# Nanobody substitutions against a bacterial NIPSNAP domain-containing protein

The target is a bacterial NIPSNAP domain-containing protein.

Target sequence: MIVEERIYRIRGGKMQEYLKLVREEGIAIQAPILGNLIGYFVTDIGPLSQVIHMWGYASLDDRAERRGKLAEDQRWQAFIPRLSVLIESSENRILLPTDFSPLR

Starting nanobody, numbered sequentially along its chain: QVQLVESGGGLVQAGGSLRLSCAASRYDLSIYTVAWFRRAPGKEREFVAAIIFNGGSTYYADSVKGRFTISRDHAKNTVSLQMNSLRPEDTAVYYCAITDINIRVERPRLWDYWGQGTRVTVSA

None of these binders has been made or tested; all structures and outcomes are computed.

## Design 1: D100E

The D100E variant's predicted affinity is lower than that of the starting design, our first running best. Binder Asp100, in CDR3, forms salt bridges with target Arg6 and Arg67 and hydrogen bonds with target Tyr8 and, through its backbone, Ser90. Glutamate cannot be placed reliably. It keeps the charge, so its extra length may be the difficulty.

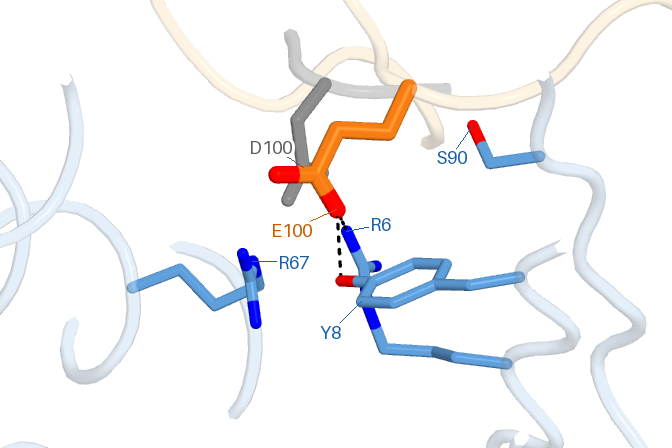
D100E, with the old side chain gray, the new one orange, and target Arg6, Tyr8, Arg67 and Ser90 blue. Each close-up shows one of several predicted models, with close polar atoms joined by dashes; only those that persist from model to model count as bonds in the text.

## Design 2: I101F

With I101F, modelled binding worsens. Binder Ile101, also in CDR3, rests against the target strand residues Glu91 and Asn92. The variant's pose is uncertain, so we can only infer that an aromatic ring fits this spot less well.

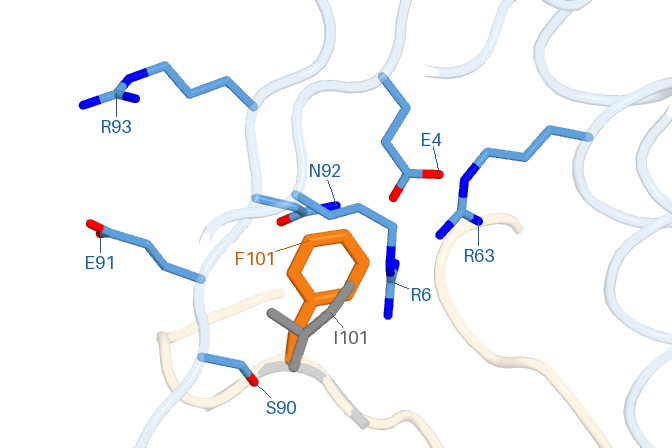
I101F laid onto the earlier design's pose, near target Arg6, Glu91 and Asn92.

## Design 3: D100R

If D100R is applied, binding is expected to go down. No dependable pose emerges, but replacing the binder's aspartate with arginine would presumably turn attraction to target Arg6 and Arg67 into repulsion.

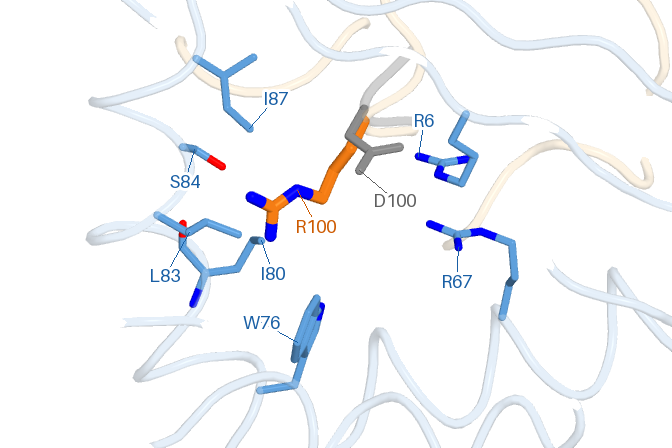
D100R laid onto the earlier design's pose, near target Arg6, Arg67 and Ile80.

## Design 4: N102L

For N102L, binding is expected to stay about level with the running best, which is retained. Binder Asn102 lies against target Ser89 and Ser90 and hydrogen-bonds to Ser90 through both backbone and side chain. Leucine could keep the backbone bonds, though its placement is too uncertain to tell.

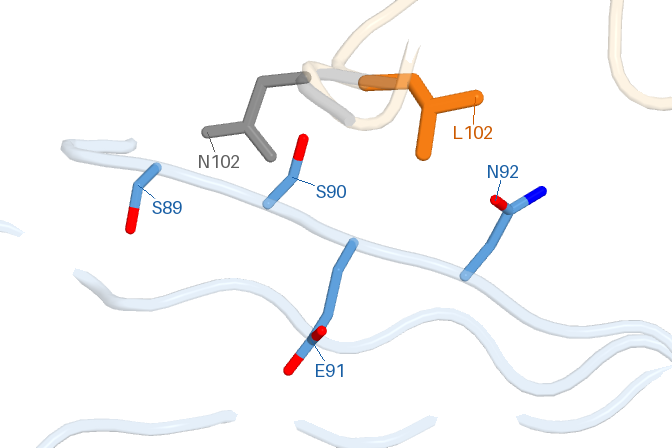
N102L beside target Ser89 and Ser90.

## Design 5: N102Y

Prediction places N102Y below the running best. The binder gives up the amide that bonds to the backbone of target Ser90, and tyrosine finds no clear pose. Leucine also lacks that amide yet holds level, so the ring's bulk is a likelier cause.

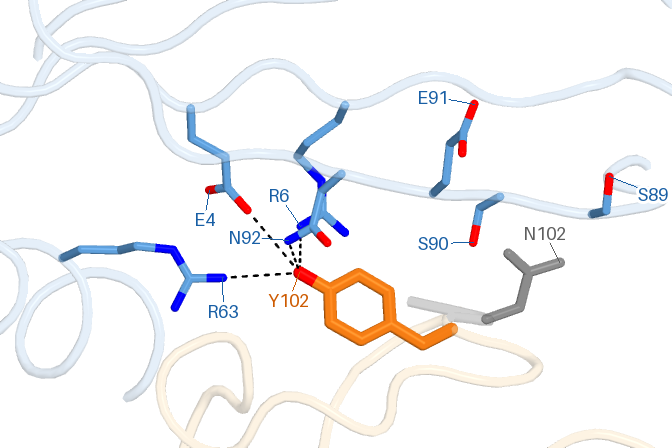
N102Y near target Ser89, Ser90, Glu91 and Asn92.

## Design 6: I103H

The I103H variant is predicted to bind far better than the running best, and it is carried forward. Both isoleucine and histidine lean on target Glu91. Elsewhere, binder Ile101 gains contact with target Ser90, while binder Asp100 loses its hydrogen bond to target Tyr8. A polar ring may suit an acidic neighbour better than a hydrocarbon does, but the contacts do not explain so large a gain.

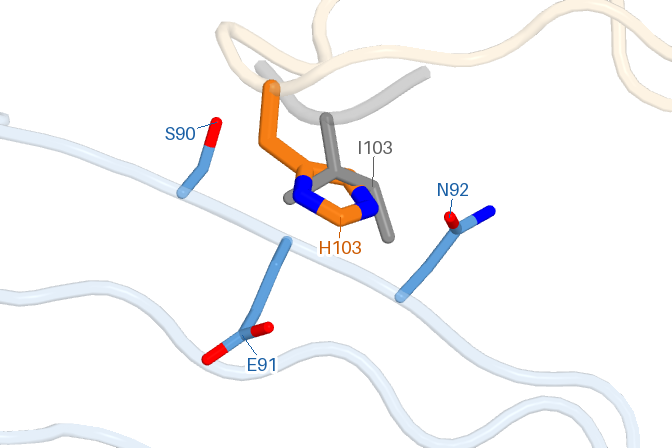
I103H beside target Ser90, Glu91 and Asn92.

## Design 7: L110E

The L110E variant's computed affinity is far lower than that of the running best. Binder Leu110, in CDR3, sits against target Ile94, and its backbone hydrogen-bonds to target Arg63. Glutamate has no trustworthy pose; a charge is probably a poor partner for the nonpolar isoleucine.

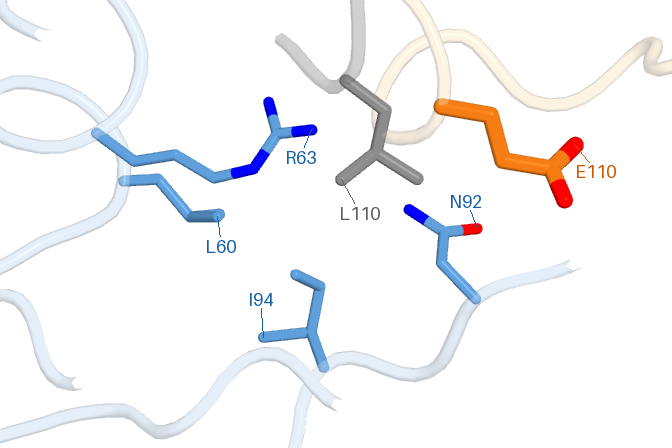
L110E among target Leu60, Arg63, Asn92 and Ile94.

## Design 8: N102T

With N102T, predicted binding worsens. In the running best, binder Asn102 touches target Ser89 and hydrogen-bonds to target Ser90 and the Glu88 backbone. Threonine keeps the Ser89 contact and most of the bonding to Ser90, but misses Glu88. New hydrogen bonds join binder Arg26, His103 and Tyr113 to target Gln77, Ser90 and Gly68, respectively, so the contacts give no clear reason for the decline.

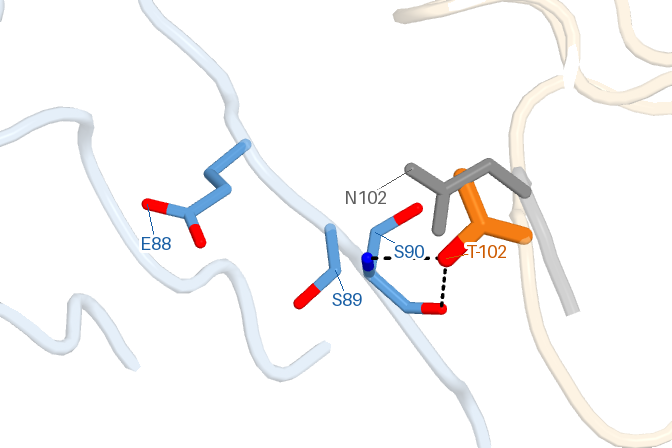
N102T beside target Glu88, Ser89 and Ser90.

## Design 9: D100M

If D100M is applied, binding is predicted to fall steeply. Methionine, which cannot be positioned with confidence, has no charge to pair with target Arg6 and Arg67. Taken with glutamate and arginine, it suggests that this site needs both a negative charge and a short reach.

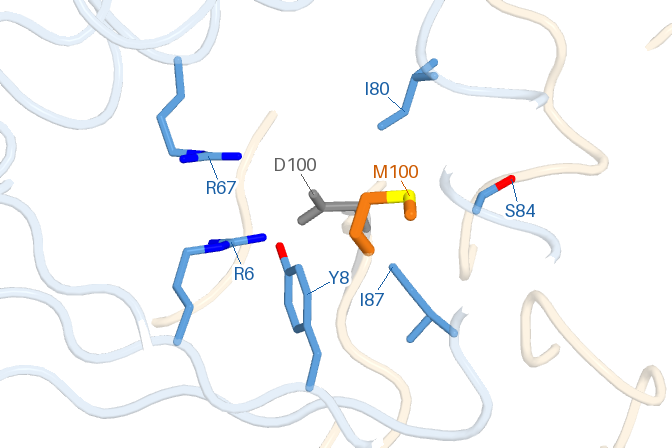
D100M near target Arg6, Tyr8 and Arg67.

## Design 10: L110I

With L110I in place, binding is expected to decrease. Isoleucine still meets target Ile94, but the backbone bond to target Arg63 disappears, as does the packing of binder Tyr27 against target Ala71. The backbones of binder Gln1 and Val2 gain bonds to target Glu72, and that of binder Arg26 to target Gln77. Branching nearer the main chain may shift how the loop sits.

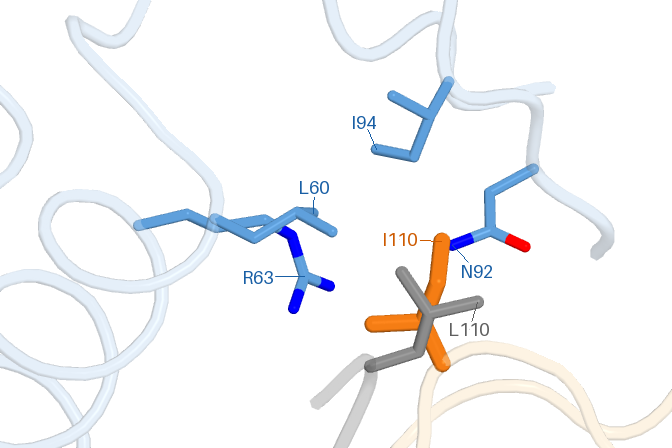
L110I near target Arg63 and Ile94.

## Design 11: I101E

Computation places I101E far below the running best. Binder Ile101 now nestles among target Arg6, Ser90, Glu91 and Asn92. Glutamate yields no reliable pose; it plausibly sacrifices that packing and brings like charge close to target Glu91.

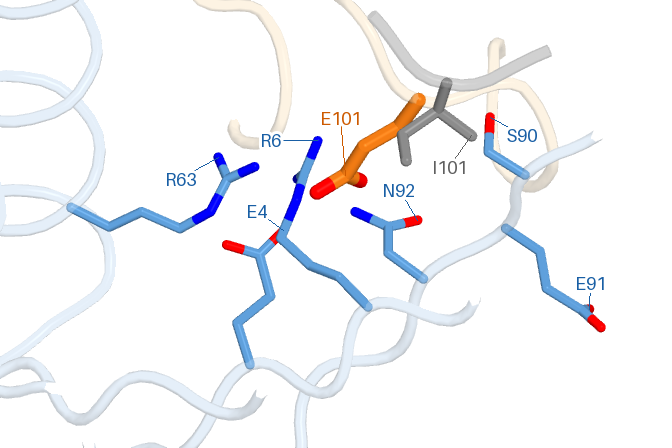
I101E laid onto the earlier design's pose, near target Arg6, Ser90, Glu91 and Asn92.

## Design 12: Y27F

The Y27F variant is predicted to bind more tightly and becomes the running best, keeping His103. Binder Tyr27, in CDR1, contacts the target helix residues Ala71 and Gln77 and hydrogen-bonds to the Ala71 backbone. Phenylalanine lacks the hydroxyl and only grazes Gln77. That bond appears dispensable, though the reduced contact does not explain the improvement.

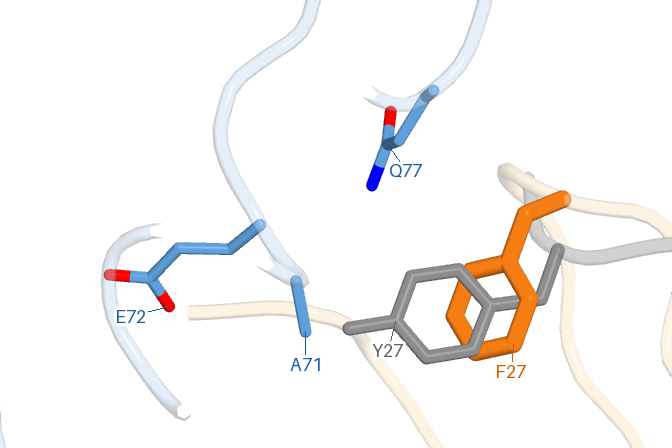
Y27F beside target Ala71, Glu72 and Gln77.

## Design 13: W111Y

The W111Y variant's modelled affinity is far lower. Binder Trp111 only brushes target Arg63, and tyrosine makes no lasting contact. However, binder Arg109 loses its salt bridge to target Asp61, binder Leu110 its packing against target Ile94, and binder Tyr113 its hydrogen bond to target Glu72. The large indole may brace CDR3 so that its neighbours can reach the target.

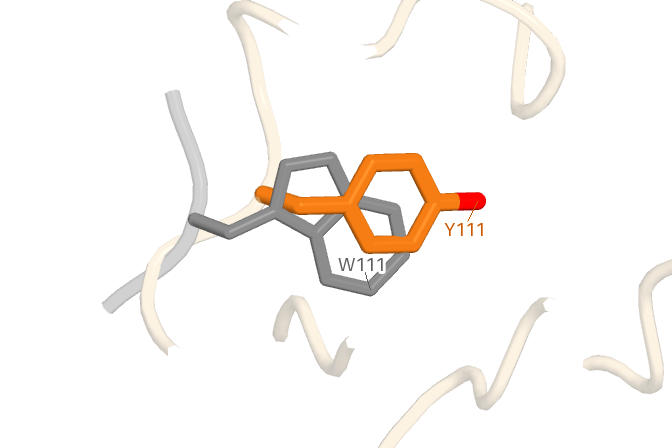
W111Y, with no target residue close enough to be drawn.

## Design 14: I31V

With I31V, predicted binding improves, and valine joins Phe27 and His103 in the running best. Binder Ile31, in CDR1, touches target Ile80 and Pro81, whereas valine touches Pro81 and Ser84. The smaller side chain may settle more comfortably against this helix.

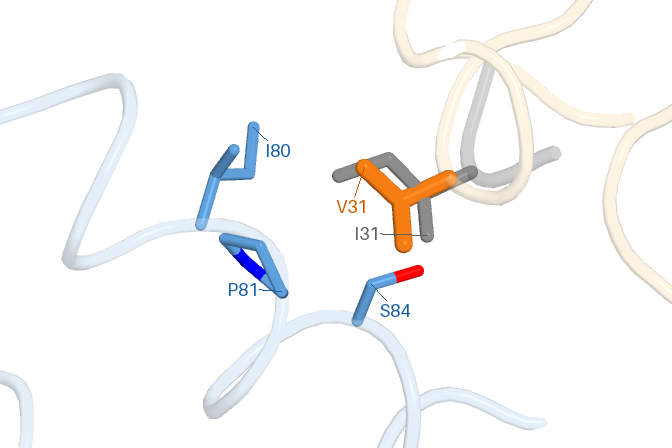
I31V beside target Ile80, Pro81 and Ser84.

## Design 15: L110Q

If L110Q is applied, binding is expected to go down. The binder trades leucine's contact with target Ile94 for a hydrogen bond to target Asn92. The polar bond apparently does not repay the lost hydrophobic packing.

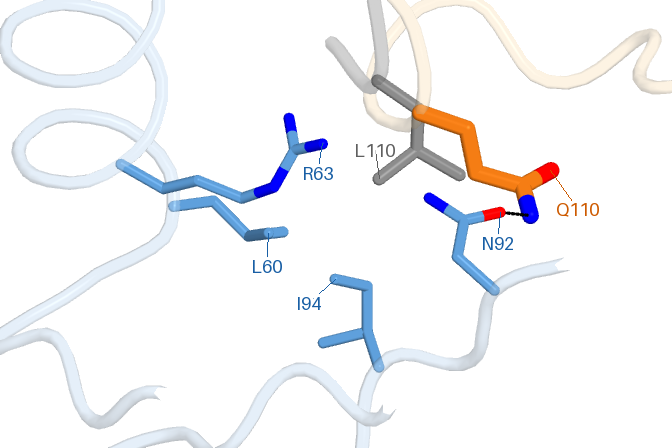
L110Q near target Asn92 and Ile94.

## Design 16: N54E

For N54E, binding is expected to decrease sharply. Binder Asn54, in CDR2, scarcely reaches target Ser84, while glutamate forms a salt bridge with target Arg11. The contacts leave the loss unexplained, and they show that a new salt bridge need not improve a design.

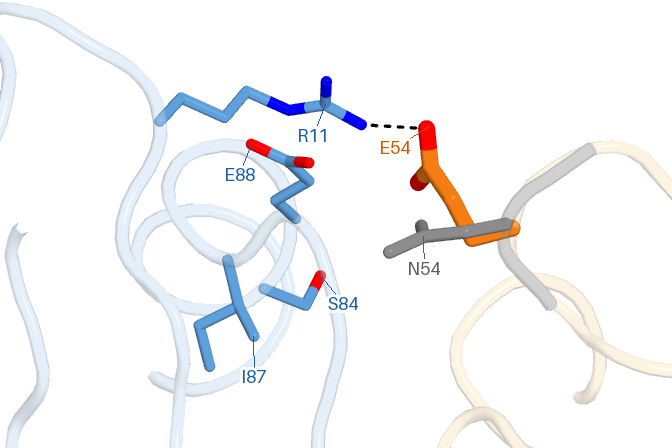
N54E near target Arg11 and Ser84.

## Design 17: I101N

Prediction puts I101N far below the running best. Asparagine hydrogen-bonds to target Asn92 but gives up isoleucine's packing across target Arg6, Ser90, Glu91 and Asn92. A well-fitted nonpolar surface seems to matter more here than a polar bond.

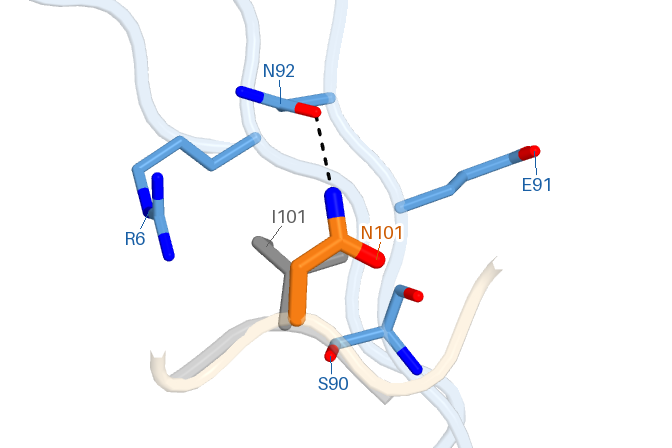
I101N among target Arg6, Ser90, Glu91 and Asn92.

## Design 18: I101F

Made on the current running best, I101F is predicted to bind far more weakly. Of isoleucine's target partners, phenylalanine retains only Asn92, and binder Asn102 loses a backbone hydrogen bond to target Ser90. Hydrophobicity alone seems insufficient, as the ring probably displaces the loop from the strand.

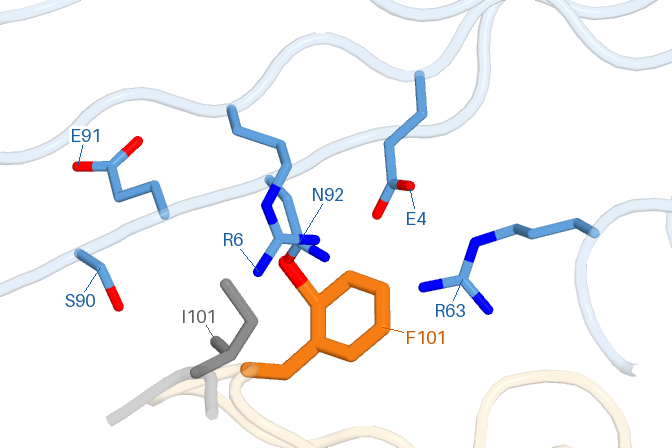
I101F among target Arg6, Ser90, Glu91 and Asn92.

## Design 19: L110N

The L110N variant's predicted affinity is far lower. Asparagine leaves target Ile94 and merely skims target Arg63 and Asn92. Binder Ile101, Arg109 and Asp112 lose interactions with target Arg6, Asp61 and Gly68, respectively, although binder Arg26 gains a backbone bond to target Gln77. Leucine may therefore help anchor the whole loop.

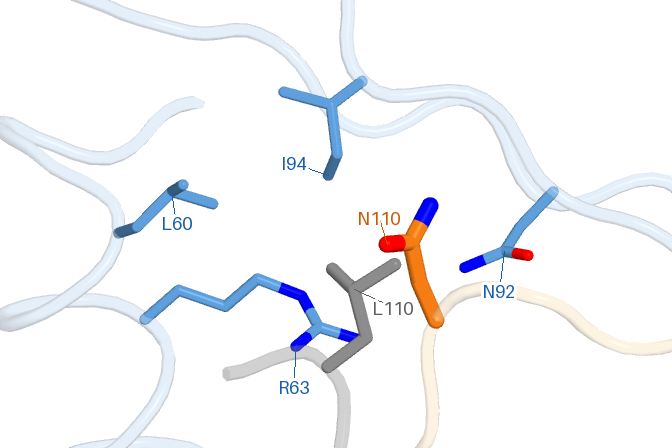
L110N near target Arg63, Asn92 and Ile94.

## Y27F, I31V and I103H together

The overall best is design 14, which carries these three substitutions. It is predicted to bind far better than the start, and its interface is modelled with confidence.

Final sequence: QVQLVESGGGLVQAGGSLRLSCAASRFDLSVYTVAWFRRAPGKEREFVAAIIFNGGSTYYADSVKGRFTISRDHAKNTVSLQMNSLRPEDTAVYYCAITDINHRVERPRLWDYWGQGTRVTVSA

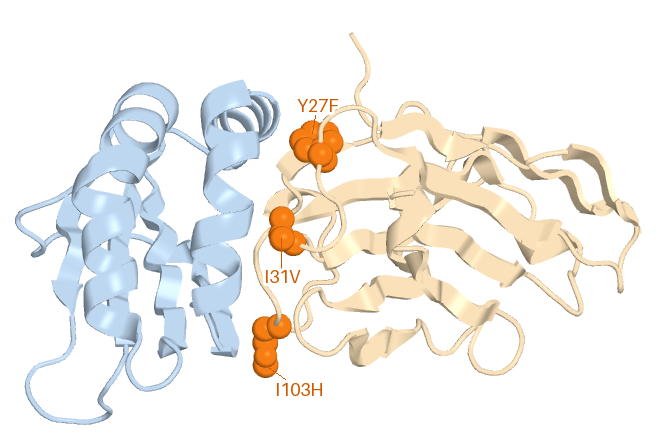
The final complex, with the target pale blue, the binder pale orange and the Y27F, I31V and I103H side chains as orange spheres.

## What this target wants from a binder

The predictions favor an interface carried mainly by CDR3. Binder position 100 needs a short acid between target Arg6 and Arg67, and position 101 prefers isoleucine against target Arg6 and the Ser90 to Asn92 strand. Binder Asn102 hydrogen-bonds along that strand, although leucine holds level in the starting design. Histidine is favored over isoleucine at binder position 103, beside target Glu91, and leucine at 110, against target Ile94. Binder Trp111 is worth keeping despite its slight contact.

In the final model, binder Arg109 pairs with target Asp61, binder Asp112 pairs with target Arg63 and Arg67, and binder Tyr113 meets target Ala71 and Glu72, though no substitution tests these positions. In CDR1, the predictions favor slightly smaller, nonpolar side chains: Phe27 against target Ala71 and Gln77, and Val31 against target Pro81 and Ser84.

On the binder, the predictions disfavor lengthening, neutralizing or reversing the acid at 100, polar or aromatic residues at 101, tyrosine or threonine at 102, polar or beta-branched residues at 110, tyrosine at 111 and glutamate at 54. At both 101 and 110, they favor keeping close nonpolar packing over exchanging it for a hydrogen bond.